The target is a SPOR domain-containing protein from an unclassified Azospirillum, and the sequence here may be just one domain of it. Its site spans β-strands, loops and parts of helices, mixing small and hydrophobic side chains with several basic ones. The binder is an antibody Fv.

Target sequence: RAAPAATPAPTPAVVGGSGGWRVQLASVRSEGEAAAEWRRLAGRHSDALGGLSMHVAKVDLGPKGVFYRVQGAGADEARAKSVCAQLRAQNVGCVVVRP

Starting design: VH: QVQLQQSAAELARPGASVKMSCKASGYFDDDSTMHWIKQRPGQGLEWIGYILPGRDLIEYNQKFRDKTTLTADKSSSTAYMQLSSLTSEDSAVYYCARTDFFDYQLDYWGQGTLVTVSA VL: QAVVTQESALTTSPGETVTLTCRSSTGAVTKDHHVNWVQEKPDHLFTGLIGGKNTLLPGVPARFSGSLIGDKAALTITGAQTEDEAIYFCALRVVHRYVFGGGTKLTVL

All structures and binding effects described here are predicted by computation, not measured at the bench. Binder residues carry H: for the heavy chain or L: for the light, and target residues have no prefix. Numbering is sequential along each chain rather than by an antibody scheme.

The L:His96→Gln variant, modelled with the target, appears to bind more strongly than the starting design. In CDR-L3, histidine only grazes Arg88, Val92 and Gly93, whereas glutamine rests against Arg88, hydrogen-bonds to the Val92 backbone and bonds through its own backbone to Asn91. A flexible amide may suit this loop, though the pose also shifts and salt bridges rearrange. The swap is carried forward.

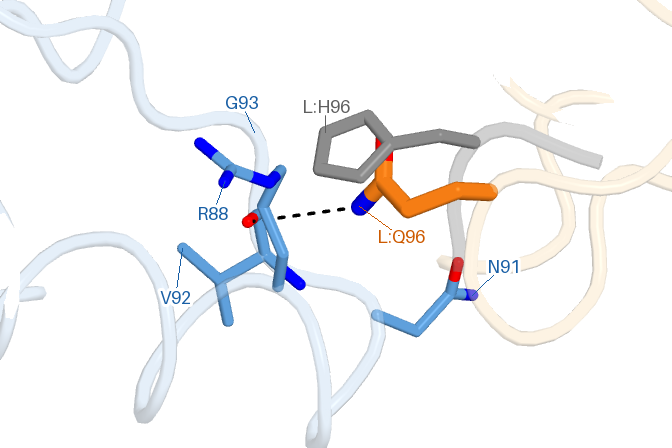
L:His96→Gln, with the old side chain in gray overlaid on the new pose, the new one in orange, and target Arg88, Asn91, Val92 and Gly93 in blue. Each close-up shows one of several predicted models, with close polar atoms joined by dashes; the discussion ignores those that don't recur across predictions.

H:Tyr27→Met, applied to this binder, yields predicted binding equivalent to the best design so far. The CDR-H1 tyrosine lies against Pro63 and Lys64, while methionine finds no lasting contact, so the ring's contribution seems dispensable. Tyrosine stays.

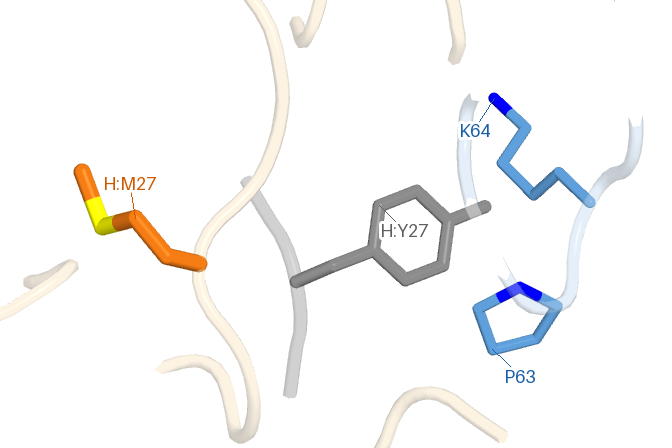
H:Tyr27→Met beside target Pro63 and Lys64.

Swapped into the best design so far, H:Asp29→Gly does not appreciably alter predicted binding and is not kept. This CDR-H1 position loses its contact with Leu61, but H:Asp100 takes up that leucine and trades its Lys64 salt bridge for one with Arg69, which may compensate.

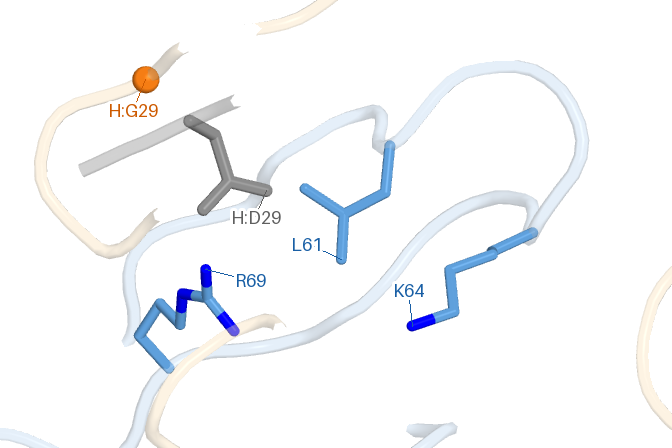
H:Asp29→Gly with target Leu61, Lys64 and Arg69.

Against the target, the H:Phe102→Leu variant is predicted to perform worse than the best design so far. The CDR-H3 phenylalanine spans Gln24, Leu25 and Ala26 on one side and Gly93, Cys94 and Val95 on the other. Leucine no longer reaches Cys94 or Val95, suggesting that hydrophobicity is insufficient without the ring's breadth. Phenylalanine stays.

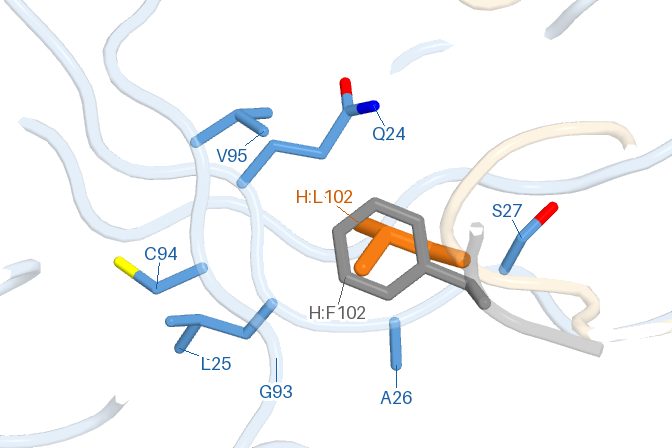
H:Phe102→Leu among target Gln24 to Ser27 and Gly93 to Val95.

According to the model, H:Phe28→Ile likely has no effect on binding. Neither side chain at this CDR-H1 position holds a contact with the target, and Lys64 exchanges H:Asp100 for H:Asp103 as a salt-bridge partner. The variant is set aside.

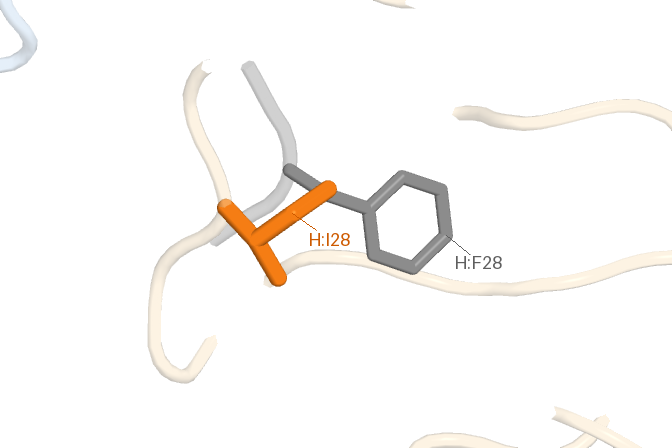
H:Phe28→Ile, with no target residue near enough to draw.

The H:Phe101→Asn variant, built from the best design so far, is predicted to be a far weaker binder and is dropped. This CDR-H3 ring covers Gly93 and Val95, while the smaller, polar asparagine only brushes Val95. The pose shifts and CDR-L3 loses contacts with Arg88 and Asn91, so the ring probably helps seat the whole Fv.

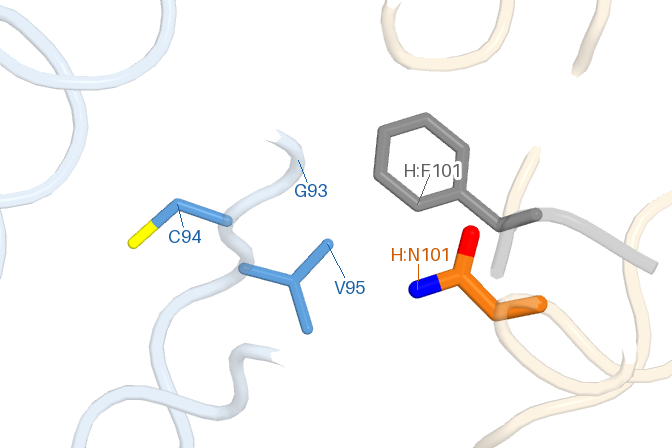
H:Phe101→Asn near target Gly93, Cys94 and Val95.

Modelled in complex, the H:Tyr27→His/H:Arg55→His/H:Tyr104→Leu/L:Val94→Asn variant seems a weaker binder and is not kept. In CDR-H2, H:His55 escapes the arginine's like-charge pairing with Arg69 and hydrogen-bonds to the Val96 backbone, but gives up a bond to Gln24. H:His27 leaves Pro63 and Lys64, H:Leu104 loses a faint touch on Gly93, and L:Asn94 skims Asn91 as valine does. Light-chain backbone hydrogen bonds to Asn91 also disappear. No single swap can be blamed.

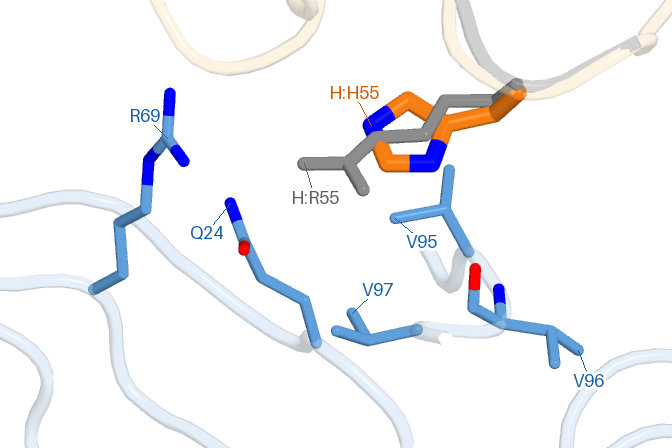
H:Arg55→His with target Gln24, Arg69 and Val95 to Val97.

Applying H:Tyr27→Lys yields a binder computed to match the best design so far, which stands. Like methionine, lysine abandons Pro63 and Lys64 without finding another partner, further evidence that this position does not need a ring.

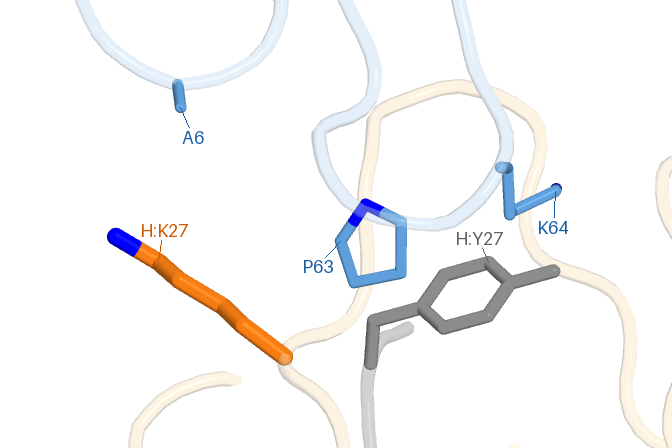
H:Tyr27→Lys with target Ala6, Pro63 and Lys64.

Introduced into the best design so far, H:Asp29→His leaves modelled binding essentially unchanged. Histidine leans on Leu61 as aspartate does, while Lys64 pairs with H:Asp103 and H:Asp107 instead of H:Asp100. The negative charge at H:Asp29 appears optional, but the aspartate remains.

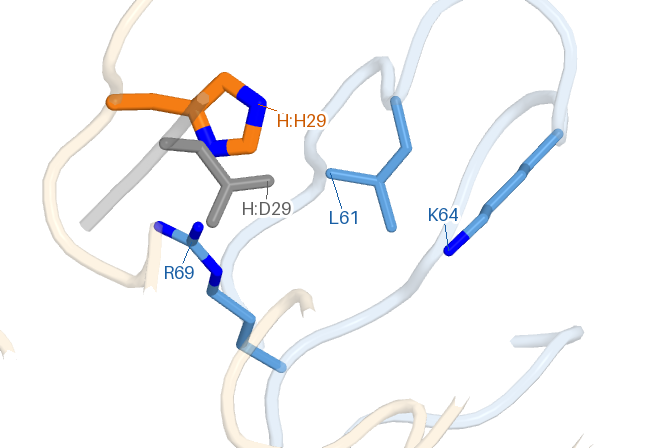
H:Asp29→His near target Leu61, Lys64 and Arg69.

The L:Gln96→Leu variant is expected to perform on par with the best design so far. Leucine loses the hydrogen bond to Val92 but keeps the Arg88 contact and the backbone bond to Asn91, and also nestles against Asn91. Fit along this loop may therefore matter more than side-chain polarity. Glutamine is retained.

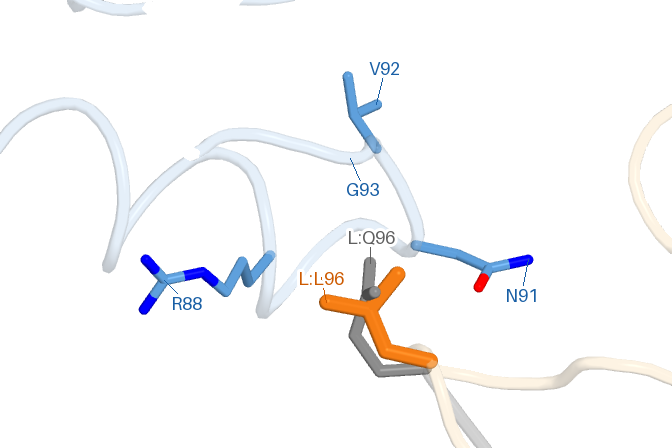
L:Gln96→Leu beside target Arg88, Asn91, Val92 and Gly93.

From what the model says, H:Leu57→Phe/H:Phe102→His/L:Asp32→Phe/L:Arg93→Thr likely diminishes binding. H:His102 hydrogen-bonds to Gln24 and stays on that strand but lets go of Gly93, Cys94 and Val95. H:Phe57 preserves the CDR-H2 contact with Arg88. The light-chain swaps remove a salt bridge to Arg44 and backbone bonds to Asn91, and the pose shifts. The shortened reach of H:His102 echoes that of leucine, though these combined swaps cannot establish it as the cause. None is adopted.

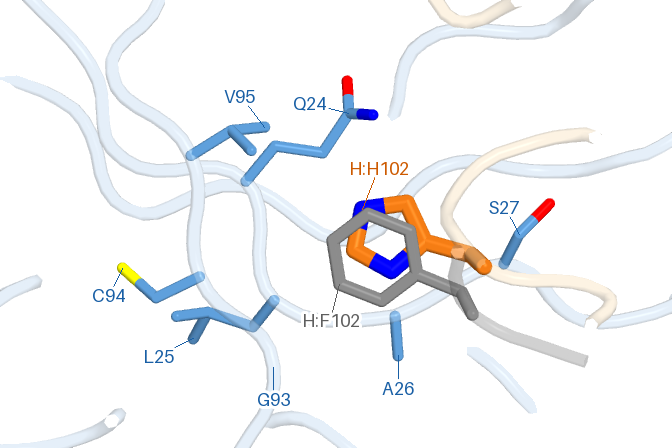
H:Phe102→His among target Gln24 to Ser27 and Gly93 to Val95.

Built from the best design so far, the L:Asp32→Gly variant is predicted to be neither stronger nor weaker and is set aside. This CDR-L1 position loses its Arg44 salt bridge and its backbone bond to Asn91, and the bonds from L:Arg93 and L:Val95 to Asn91 go too. These polar contacts seem to add little, perhaps because water competes well for them.

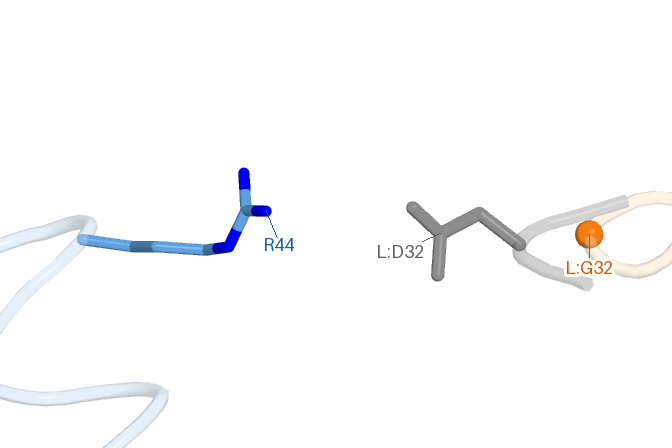
L:Asp32→Gly near target Arg44.

The H:Phe102→Thr variant, modelled with the target, appears to be a far weaker binder and is dropped. Threonine hydrogen-bonds to Gln24 and touches Ala26 but loses Leu25 and the stretch from Gly93 to Val95. The new bond apparently cannot repay the surface left uncovered by so short a side chain.

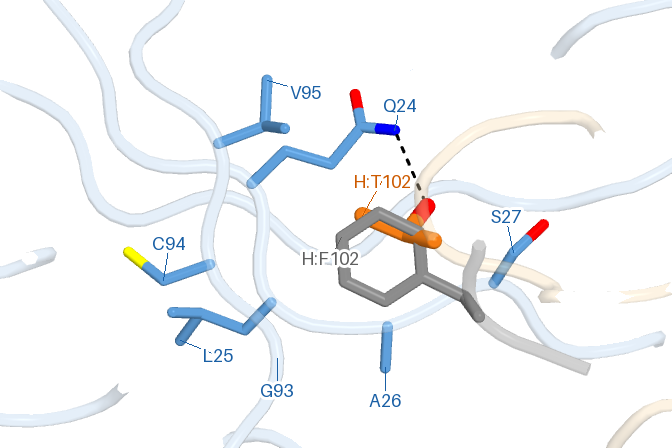
H:Phe102→Thr with target Gln24 to Ser27 and Gly93 to Val95.

H:Tyr27→His/H:Phe28→Ile/L:Asp32→Lys/L:Arg93→Gln, applied to the best design so far, yields a binder predicted to be tighter, and all four swaps are carried forward. H:His27 contacts Leu61 in place of Pro63 and Lys64, while H:Ile28 stays off the target. Both light-chain positions lose backbone bonds to Asn91, and L:Lys32 puts a positive charge near Arg44, where aspartate forms a salt bridge. These local changes do not explain the gain. It may come from the shifted pose, in which H:Asp103 and H:Asp107 pair with Lys64, H:Arg98 no longer sits close to that lysine, and L:Val94 settles against Asn91. No individual swap can take the credit.

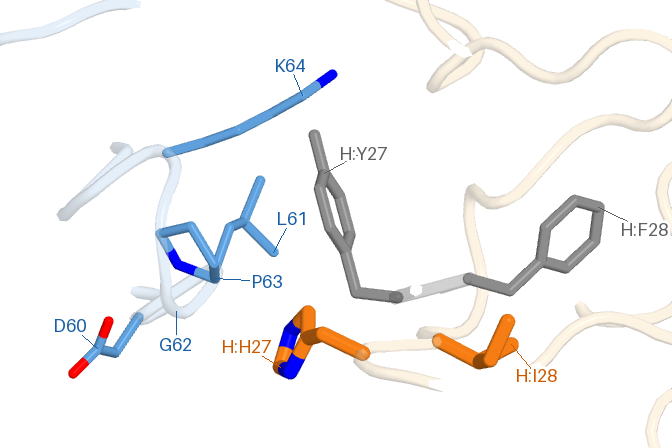
H:Tyr27→His/H:Phe28→Ile beside target Asp60 to Lys64.

Swapped into this new best design, H:Asp29→Tyr does not noticeably alter predicted binding and is not kept. Tyrosine retains the Leu61 contact but loses the salt bridge that aspartate makes with Arg69 in this pose. H:Asp100 picks up Arg69, plausibly covering the loss.

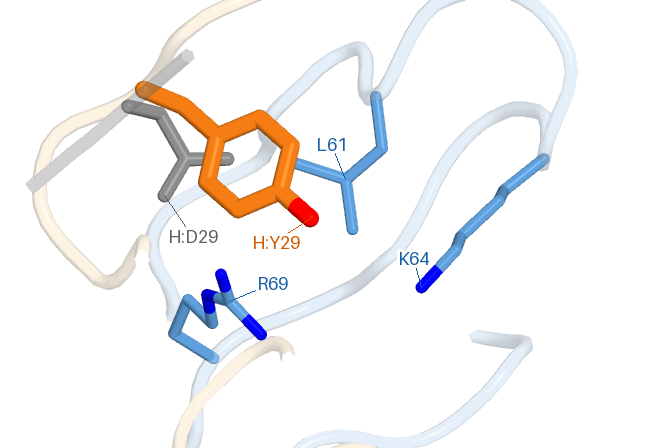
H:Asp29→Tyr with target Leu61, Lys64 and Arg69.

Against the target, the H:Asp29→Tyr/H:Asp56→Glu/H:Leu57→Tyr/L:Val94→Asn variant is predicted to perform worse than the best design so far and is dropped. In CDR-H2, H:Glu56 keeps the charge but loses the salt bridge to Arg98, while H:Tyr57 lies more fully against Arg88 and Val95 and bonds to the Val96 backbone. L:Asn94 still contacts Asn91, and H:Tyr29 again loses Arg69. Since H:Asp29→Tyr alone is neutral, the cost probably lies in the other swaps or their combination, despite the added contacts.

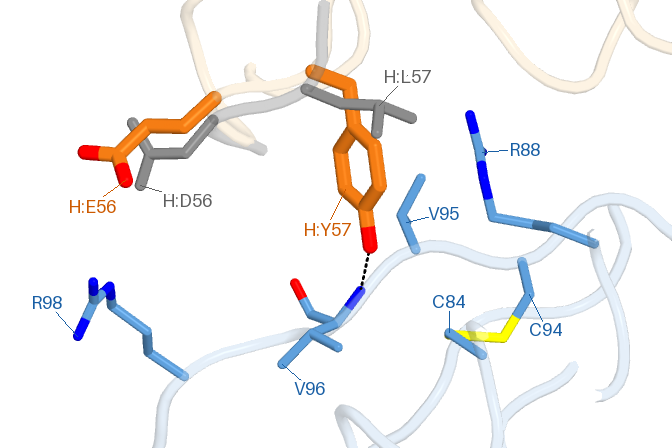
H:Asp56→Glu/H:Leu57→Tyr near target Arg88, Val95, Val96 and Arg98.

The best design overall is H:Tyr27→His/H:Phe28→Ile/L:Asp32→Lys/L:Arg93→Gln/L:His96→Gln. It is predicted to bind far better than the start, with a confidently modelled interface.

Final design: VH: QVQLQQSAAELARPGASVKMSCKASGHIDDDSTMHWIKQRPGQGLEWIGYILPGRDLIEYNQKFRDKTTLTADKSSSTAYMQLSSLTSEDSAVYYCARTDFFDYQLDYWGQGTLVTVSA VL: QAVVTQESALTTSPGETVTLTCRSSTGAVTKKHHVNWVQEKPDHLFTGLIGGKNTLLPGVPARFSGSLIGDKAALTITGAQTEDEAIYFCALQVVQRYVFGGGTKLTVL

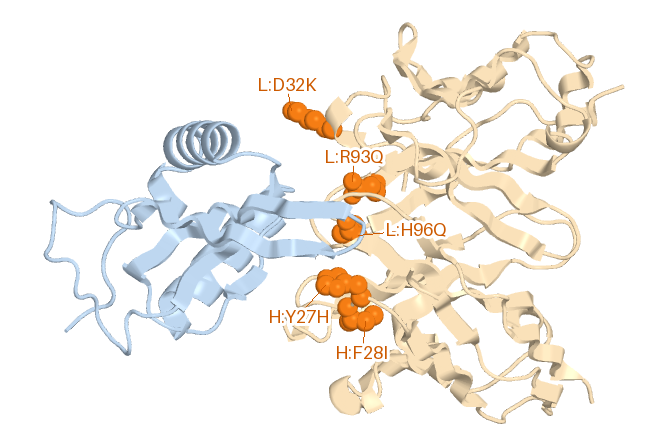
The final complex, with the target in pale blue, the binder in pale orange and side chains that differ from the start as orange spheres.

Above all, the predictions favor large hydrophobic rings in CDR-H3: H:Phe101 on Val95, and H:Phe102 spanning from the Gln24–Ser27 strand to Gly93–Val95. Along the target's Asn91 loop, they favor a close CDR-L3 fit, with glutamine or leucine in place of L:His96, although L:Gln96 is not among the steady contacts of the final pose.

Around this core, the favored design meets basic target residues with aspartates: H:Asp100, H:Asp103 and H:Asp107 at Lys64, H:Asp29 and H:Asp31 at Arg69, and H:Asp56 at Arg98. Of these, only H:Asp29 is varied alone, and it appears replaceable. Heavy-chain positions 27 and 28 and light-chain position 32 are also tolerant. CDR-H2 positions 55 to 57 warrant caution, since they change only within combinations predicted to bind more weakly. What the predictions most clearly disfavor is a smaller or more polar side chain at H:Phe101 or H:Phe102, even one that brings a new hydrogen bond.